Client: The target is protein-L-isoaspartate O-methyltransferase from Alphaproteobacteria: MTHFDILRKNMVNSQLLPNAITSKELLNAFRQLKRESFVPASQQAMAYIDRDLQINISAKDGDERFLLDPMVQAKLIQAASVKPTDIVLDVACATGYSTALLAQLANMVVGIEANAKIAELAALHIEQQEIDNAVIICDPLADGYKKEAPYDVIVINGLVEQVPQELFDQLAEDGRLIAVEVSDKSTISAPLGHAFLYHKTHNVVAKRMIFDASPTKLDDFNKLVEFVL

The starting nanobody, numbered sequentially, is: QVQLQESGGGLVQAGGSLRLSCAVSGITVSTNFMYWYRQAPGKQRELVAIIMTGGATIYADSAKGRFTISRDNTKNTVYLQMDNLKPEDTAVYYCNAYVNGREYWGQGTQVTVSS

Folding the sequences together gives this model.
Amino acid sequence: MTHFDILRKNMVNSQLLPNAITSKELLNAFRQLKRESFVPASQQAMAYIDRDLQINISAKDGDERFLLDPMVQAKLIQAASVKPTDIVLDVACATGYSTALLAQLANMVVGIEANAKIAELAALHIEQQEIDNAVIICDPLADGYKKEAPYDVIVINGLVEQVPQELFDQLAEDGRLIAVEVSDKSTISAPLGHAFLYHKTHNVVAKRMIFDASPTKLDDFNKLVEFVL
Amino acid sequence: QVQLQESGGGLVQAGGSLRLSCAVSGITVSTNFMYWYRQAPGKQRELVAIIMTGGATIYADSAKGRFTISRDNTKNTVYLQMDNLKPEDTAVYYCNAYVNGREYWGQGTQVTVSS
């Protein structure tokens, strides 16, 4: 048993099980998937910490991405109630860890990232893990990916100001979208988020608050500034 | 309610040693990740050390080989042993934990290393 195997077992026992992660299929996915394999070698010692791990692939603007802390990642996926028949859109998939988790649960996963270098790294990780039911797409996050729509599940991996209508339009009937949205009570020094589960039935989307979390913000989902002429 | 209280700071000459303590209530140190950070004047707060729930430890490059994080589960206390101290170690040292999506900080303890 390697050092990382011990850390991964401890992640499940100390971060997931105590925090109401009860899906056996999801817990098994976390046990099987080597999170350190999605982290640059210089950062692998930090792969199993109990907070978001920022991963800097390039010096370009908007190149900062992160892996969600294991608890928040698990709560998002569990809340989405992923079924083996589901087609999933994994938004802001970063280096592909969330996509790889979802691929163990779903029929097909489309991971999407806005930065080409990050998307290339995610695709390499998916190939290296020999995952054959996932594909990585490089496109603007807010656009989703129409070519494989509709989706039974959409997961957004970070804190957003709003979920764009385009993503709701790509949900299937009975589809679910899970996202953490900025709270009205957020401050710069104490950002707060509410995780909402959106459910589409009869072409109407209803939402329900599920849990609180404060993951790293995705600026790709900032509200547009109105221009007054 | 989670509370963290640092102690053990002070003035020490270069090459000396100090042991910082973080008394913890509201959570159990053996079942939570515990962190030490420091903030020097005019600088951003930086990670120093982590002790994980299984006892594994992580150190910042500036601390490796000189600092040791540990805990005493019977006293519910986390320690930072600092050896071979240097003037650049002068900072306020903070104990930190992340519990149920919320960060908790102590008030900090001042460490001053004179040449």
């Amino acid at each position: 048993m390697t050092h990382f195997d011990i850390l991964r077992k401890n992640m499940v026992n100390s971060q997931l099980l105590p925090n109401a992660i009860t899906s056996k299929e999801l817990l098994n996915a976390f046990r099987q998937l080597k999170r350190e394999s999605f982290v640059p070698a210089s950062q692998q010692a930090m792969a199993y910490i109990d907070r978001d791990l920022q991963i800097n692939i390039s010096a370009k603007d908007g190149d900062e991405r992160f892996l969600l802390d294991p608890m928040v990642q698990a709560k998002l996926i569990q809340a989405a109630s992923v079924k083996p028949t589901d087609i999933v859109l994994d938004v802001a998939c970063a280096t592909g860890y969330s996509t790889a988790l979802l691929a163990q649960l779903a029929n097909m996963v489309v991971g999407i990232e806005a930065n080409a270098k990050i998307a290339e790294l995610a695709a390499l990780h998916i190939e290296q893990q020999e995952i054959d039911n996932a594909v990585i797409i490089c496109d603007p996050l807010a656009d989703g990916y129409k070519k494989e729509a509709p989706y039974d599940v959409i997961v957004i991996n970070g804190l957003v100001e709003q979920v764009p209508q385009e993503l709701f339009d790509q949900l299937a009937e009975d589809g679910r979208l899970i996202a953490v949205e900025v709270s009205d009570k957020s401050t710069i020094s104490a950002p707060l988020g509410h995780a909402f589960l959106y459910h589409k039935t009869h072409n109407v989307v209803a939402k329900r608050m599920i849990f609180d979390a404060s993951p790293t913000k995705l600026d790709d989902f900032n509200k547009l500034v109105e221009f007054v002429l | 309610q989670v509370q963290l209280q640092e102690s053990g700071g002070g003035l020490v000459q270069a090459g000396g040693s100090l042991r910082l303590s973080c008394a913890v209530s509201g959570i159990t140190v053996s079942t939570n990740f515990m962190y030490w950070y420091r903030q020097a004047p005019g600088k951003q707060r930086e990670l120093v050390a982590i002790i994980m729930t299984g006892g594994a430890t992580i150190y910042a490059d500036s601390a490796k080989g000189r600092f040791t994080i540990s805990r005493d589960n019977t006293k519910n206390t986390v320690y930072l042993q600092m050896d071979n101290l240097k003037p650049e170690d002068t900072a306020v040292y903070y104990c930190n934990a992340y519990v149920n999506g919320r960060e908790y900080w102590g008030q900090g303890t001042q460490v001053t290393v004179s040449s």

Consultant: All structures and binding changes here are computed rather than measured, and reflect how a structure prediction model rates each variant's interface.

Client: The first variant combines A56L in the binder's CDR2 with N96I in CDR3. What happens?

Consultant: Predicted affinity decreases sharply, so the starting design remains the template. There, binder Ala56 only grazes target His3 and Leu7, while binder Asn96 hydrogen-bonds to target Arg51. Isoleucine has no side-chain group to accept that bond, which may be the problem. However, the variant cannot be placed reliably on the target, and this pair does not separate the two changes.

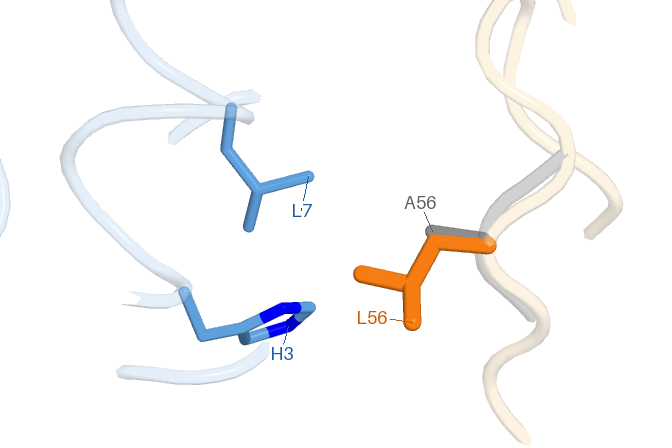
A56L laid onto the template's pose near target His3 and Leu7, with the old side chain gray, the new one orange and target residues blue. The close-ups each come from a single predicted structure, whose polar contacts are dashed; some don't hold up in repeat predictions, and the text doesn't count them.

Client: What about E103Y in CDR3?

Consultant: It is expected to reduce affinity greatly, and is not kept. Binder Glu103 forms a salt bridge with Arg51, in a loop of the target. Tyrosine is bulkier and uncharged, and no dependable bound arrangement emerges with it. The likely cost is the loss of a negative partner for the arginine.

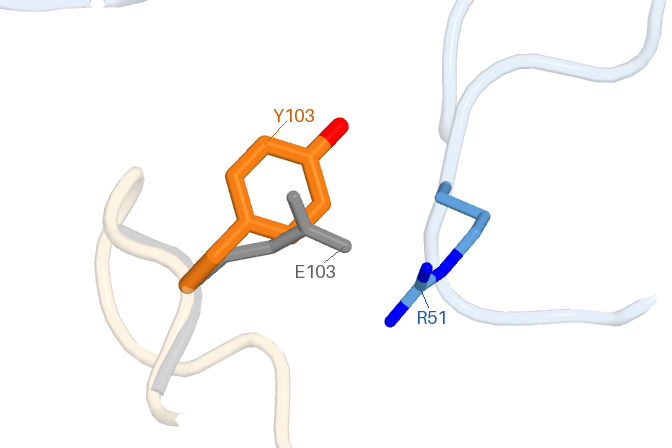
E103Y laid onto the template's pose, with target Arg51.

Client: And I58V in CDR2?

Consultant: Predicted affinity is essentially unchanged, and the template keeps isoleucine. Binder Ile58 rests against target Met46, whereas valine, one carbon smaller, touches both Ala45 and Met46. Either branched, nonpolar side chain seems to suit that loop in this setting.

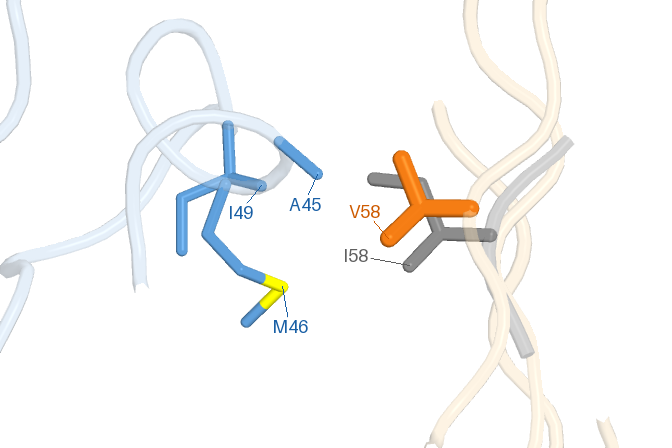
I58V with target Ala45, Met46 and Ile49.

Client: How does Y35F in CDR1 fare together with M52Y in CDR2?

Consultant: Predicted affinity decreases steeply, and neither change is carried forward. Binder Tyr35 hydrogen-bonds to target Asp50 and Arg51 and lies against the arginine, while binder Met52 brushes target Leu7, Ala45 and Ile49. Phenylalanine keeps the ring but lacks the hydrogen-bonding hydroxyl, and tyrosine at 52 puts a rigid ring in place of a flexible chain. Either could hurt, and the variant's placement is too uncertain to tell.

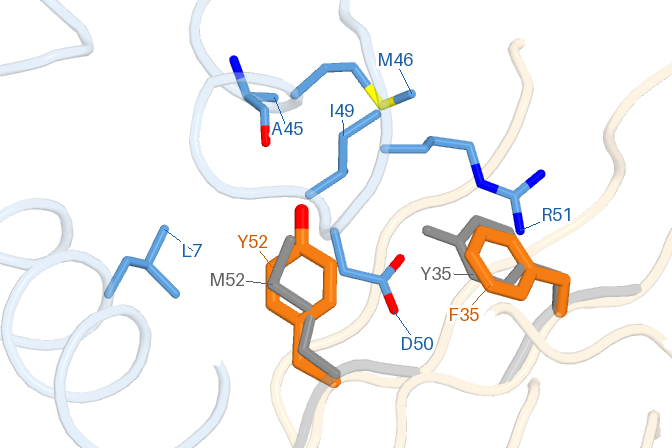
Y35F and M52Y laid onto the template's pose, with target Leu7, Ala45, Met46, Ile49, Asp50 and Arg51.

Client: What do F33Y in CDR1 and E103D do?

Consultant: Together they are expected to reduce affinity, so the template stands. Binder Phe33 sits against target Gln15, Ile49 and Asp50. Tyrosine preserves those contacts and adds a hydrogen bond to Gln15. Binder Asp103 still forms the salt bridge to target Arg51, and binder Met52 and Ile58 gain contacts with target Asn10 and Leu7, respectively. These contacts do not explain the decline. The shorter aspartate might bridge with poorer geometry, but that is conjecture.

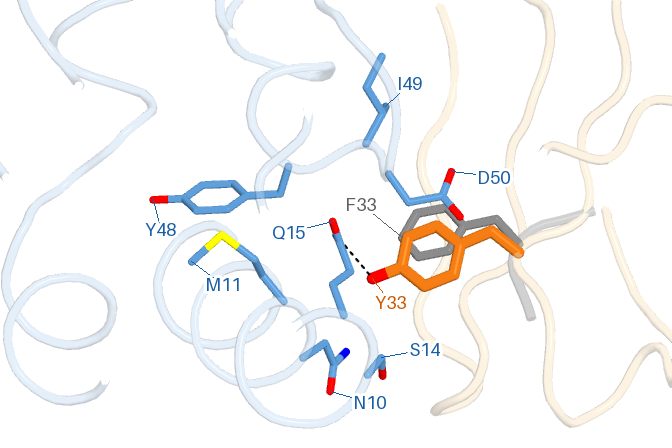
F33Y with target residues including Asn10, Ser14, Gln15, Ile49 and Asp50.

Client: What about N96V alone?

Consultant: There is a large decrease in predicted affinity, and asparagine stays. Valine's side chain cannot reproduce the hydrogen bond from binder Asn96 to target Arg51, and the variant has no well-defined binding mode. This suggests that the position needs a polar group, and that N96I could have been enough to undermine the first variant.

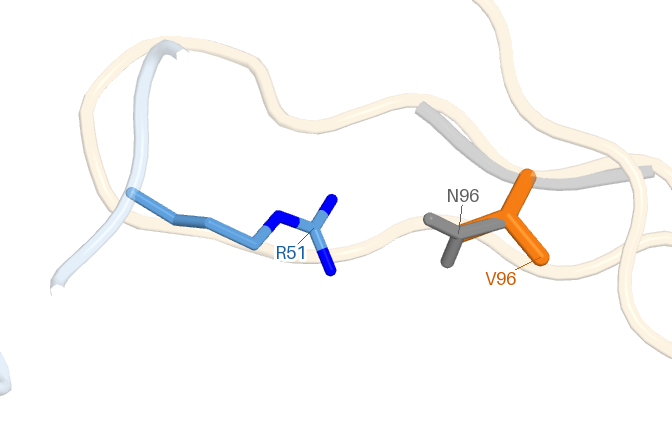
N96V laid onto the template's pose, with target Arg51.

Client: Suppose F33N is paired with Y98F in CDR3.

Consultant: That is expected to reduce affinity substantially, leaving the template as it is. Asparagine gives up the broad ring that binder Phe33 presents to target Gln15, Ile49 and Asp50. Binder Tyr98, which lies against target Asp50 and Arg51, loses only its hydroxyl. Removing the ring is the more drastic chemistry, but the new contacts are unreliable and neither change is isolated.

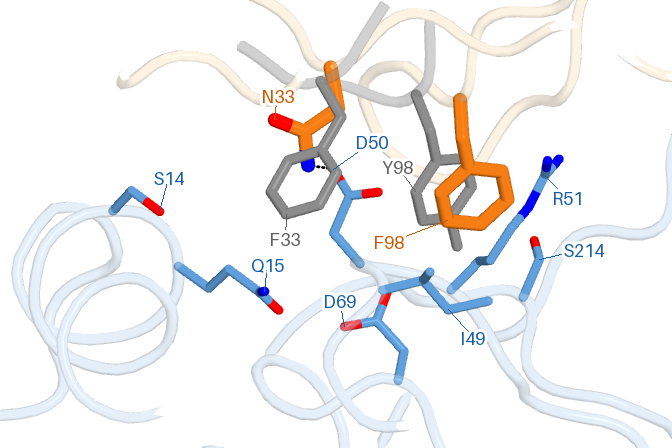
F33N and Y98F with target residues including Gln15, Ile49, Asp50 and Arg51.

Client: And F33R by itself?

Consultant: Predicted affinity falls far below the template's, so the change is dropped. Arginine might look like a partner for target Asp50, yet no convincing complex is predicted. The patch covered by binder Phe33 probably prefers an aromatic ring, and a positive charge may also sit poorly near target Arg51.

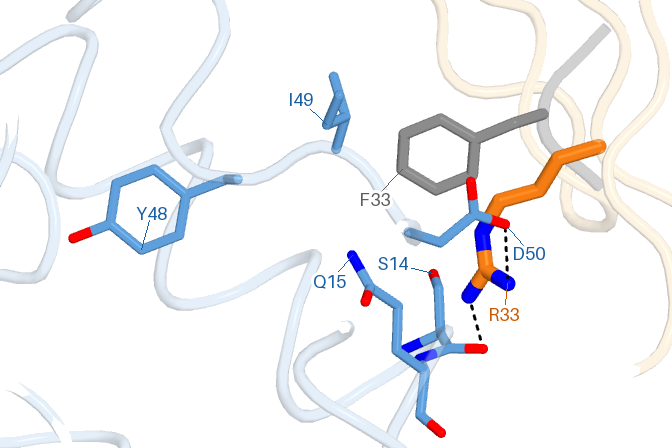
F33R with target Ser14, Gln15, Tyr48, Ile49 and Asp50.

Client: What happens with F33Y and A56V?

Consultant: Predicted affinity increases, and this variant becomes the template. Binder Tyr33 retains the ring's contacts and adds hydrogen bonds to Asn10, Ser14 and Gln15 in a helical stretch of the target. Binder Val56 settles against target Ile6, where alanine only skimmed His3 and Leu7. Nearby, binder Met52 now presses on target Leu7 and Asn10, and binder Thr53 gains a backbone hydrogen bond with Asn10.

In exchange, binder Tyr35 and Tyr37 lose their hydrogen bonds to target Arg51, and binder Tyr98 loses contact with target Asp50. A closer fit to the helix appears to outweigh those losses. Since F33Y also appears in the less favorable variant with E103D, the credit belongs to the pair.

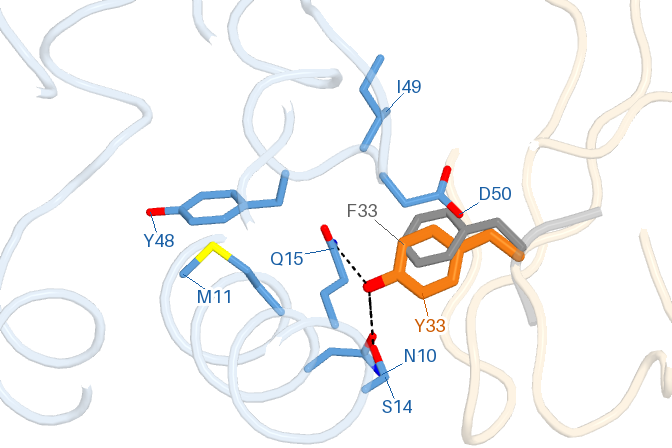
F33Y with target residues including Asn10, Ser14, Gln15, Ile49 and Asp50.

Client: On that template, what about Y35F with T53G in CDR2?

Consultant: They are expected to reduce affinity severely, and both are discarded. Binder Tyr35 hydrogen-bonds to target Asp50 and leans on Arg51, while binder Thr53 has its backbone bond with target Asn10 and touches Ser14. Phenylalanine removes a hydroxyl, and glycine removes a side chain and may loosen the loop. Without a trustworthy bound structure, either remains a possible cause.

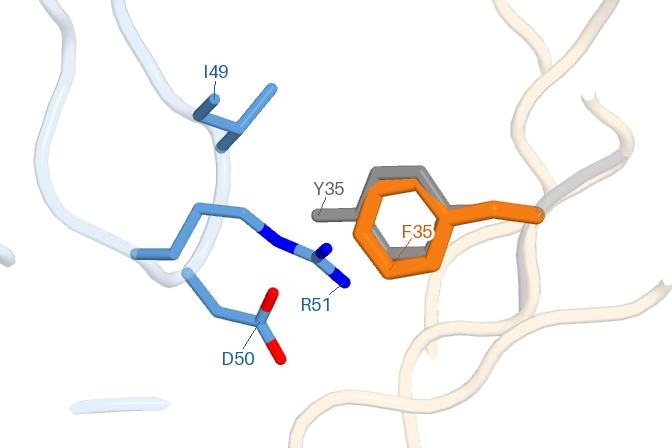
Y35F laid onto the template's pose, with target Ile49, Asp50 and Arg51.

Client: How about Y98V and E103N, both in CDR3?

Consultant: Predicted affinity decreases greatly, so the template holds. Both binder positions engage target Arg51, Tyr98 through close contact and Glu103 through the salt bridge. Losing the ring and the charge together plausibly leaves that arginine poorly accommodated, though the variant's own contacts cannot be assigned with confidence.

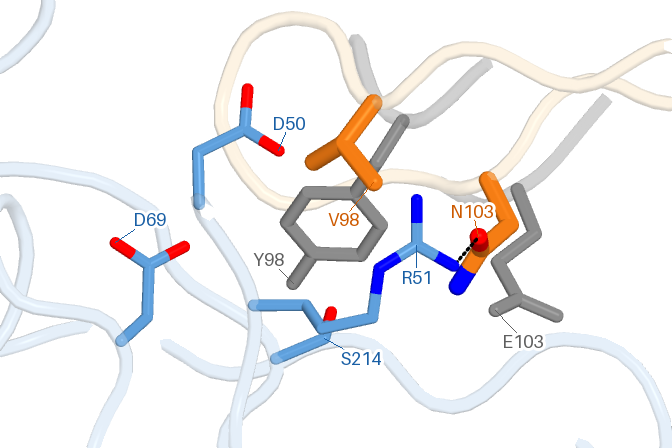
Y98V and E103N with target Asp50, Arg51, Asp69 and Ser214.

Client: What comes of G54E and G55D in CDR2?

Consultant: The pair is expected to enhance affinity, and both enter the template. Neither position makes a consistent target contact, before or after. Next door, binder Thr53 gains a further hydrogen bond to target Asn10, while binder Tyr33 loses its bond to target Ser14. Replacing flexible glycines may shape the loop, or the added negative charge may act at a distance. The contacts alone do not settle it.

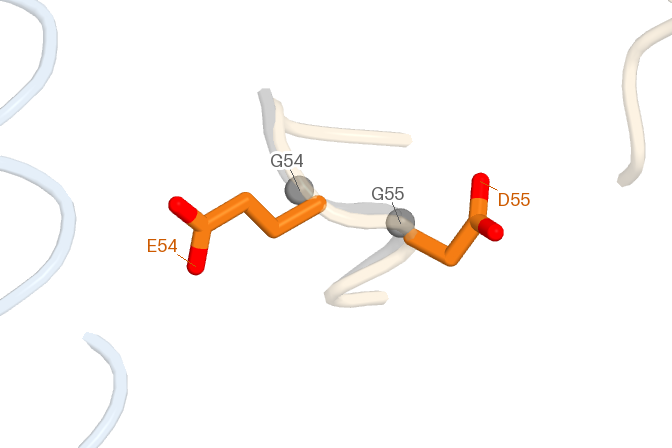
G54E and G55D, with no target residue close enough to be drawn.

Client: What does I58V do on this template?

Consultant: Here predicted affinity increases, and valine is carried forward. Binder Ile58 by now touches target Leu7 and Ala45 instead of Met46, and Val58 keeps those neighbors. The gains lie elsewhere: binder Thr57 makes a backbone hydrogen bond with target His3, and binder Tyr98 regains contact with target Asp50. The smaller side chain may let CDR2 sit closer to the helix. The same change is neutral in the starting design, so its value seems to depend on its surroundings.

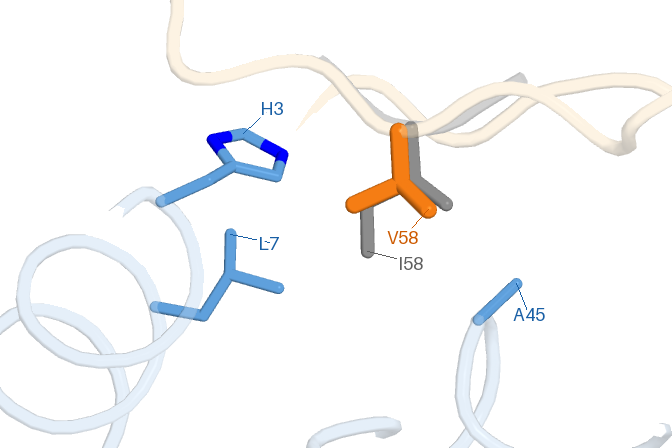
I58V with target His3, Leu7 and Ala45.

Client: And Y35M in CDR1?

Consultant: A large drop in predicted affinity follows, and tyrosine is retained. Methionine still touches target Ile49 and Arg51, but loses the hydrogen bonds that binder Tyr35 makes to the side chain and backbone of target Asp50. The bond between binder Thr57 and target His3 also disappears. Nonpolar contact alone seems insufficient here, which fits both variants containing Y35F.

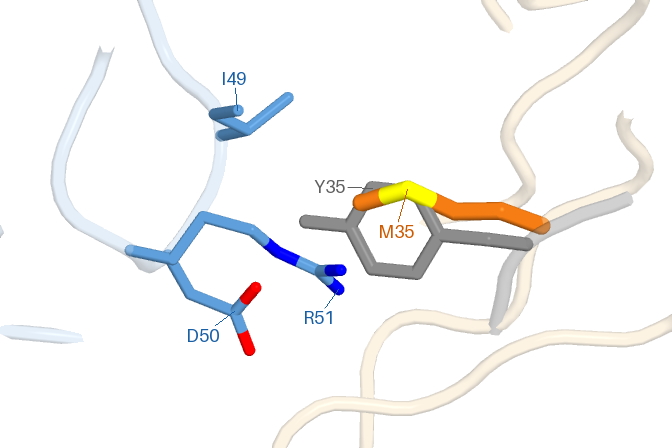
Y35M with target Ile49, Asp50 and Arg51.

Client: What about T53S with E103M?

Consultant: This variant is expected to reduce affinity sharply, and is not adopted. Binder Thr53 hydrogen-bonds to target Asn10 and Ser14 and fits against Ser14. Serine keeps the hydroxyl but lacks the methyl group. Methionine cannot replace the salt bridge from binder Glu103 to target Arg51. The E103Y result makes the lost charge a reasonable suspect, but the bound geometry is unresolved and T53S may contribute.

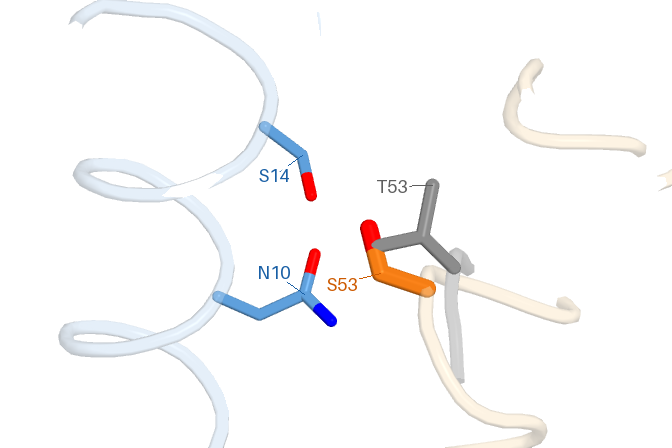
T53S laid onto the template's pose, with target Asn10 and Ser14.

Client: Which design is best overall?

Consultant: It is the template carrying F33Y, G54E, G55D, A56V and I58V. Its predicted affinity is far above the starting design's, and its interface is modelled with confidence. The sequence is: QVQLQESGGGLVQAGGSLRLSCAVSGITVSTNYMYWYRQAPGKQRELVAIIMTEDVTVYADSAKGRFTISRDNTKNTVYLQMDNLKPEDTAVYYCNAYVNGREYWGQGTQVTVSS

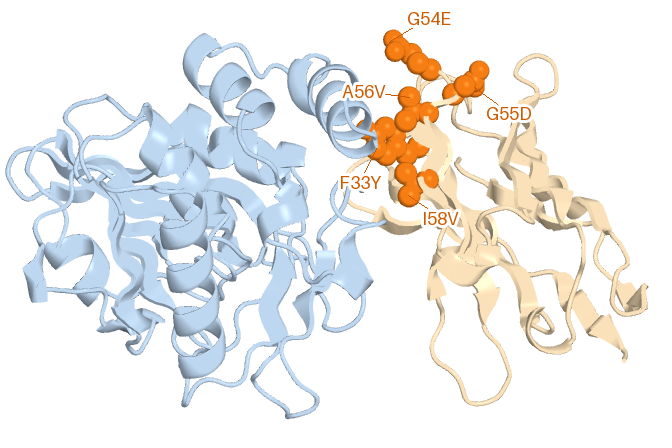
The whole final complex, with the target pale blue, the binder pale orange and side chains that differ from the start as orange spheres.

Client: What does this target want from a binder?

Consultant: The predictions favor engaging both the target's Asp50 and Arg51 loop and its helical stretch from His3 to Gln15. At the loop, they favor binder Tyr35 for hydrogen bonding to the aspartate, with the arginine met by polar Asn96, aromatic Tyr98 and negatively charged Glu103.

Along the helix, they favor a hydroxyl-bearing ring at binder position 33, reaching target Asn10 and Gln15, and binder Thr53 bonding to target Asn10 and Ser14. Modest nonpolar side chains complete the fit, with binder Met52 and Val58 against target Leu7 and binder Val56 against target Ile6. Acidic residues at binder positions 54 and 55 are favored as a pair, without steady contacts of their own.

The clearest things to avoid in the binder, each unfavorable as a single change, are arginine at 33, methionine at 35, valine at 96 and tyrosine at 103. Every variant that alters Tyr35, Asn96 or Glu103 has lower predicted affinity, so the predictions favor preserving that polar network while refining the side that faces the helix.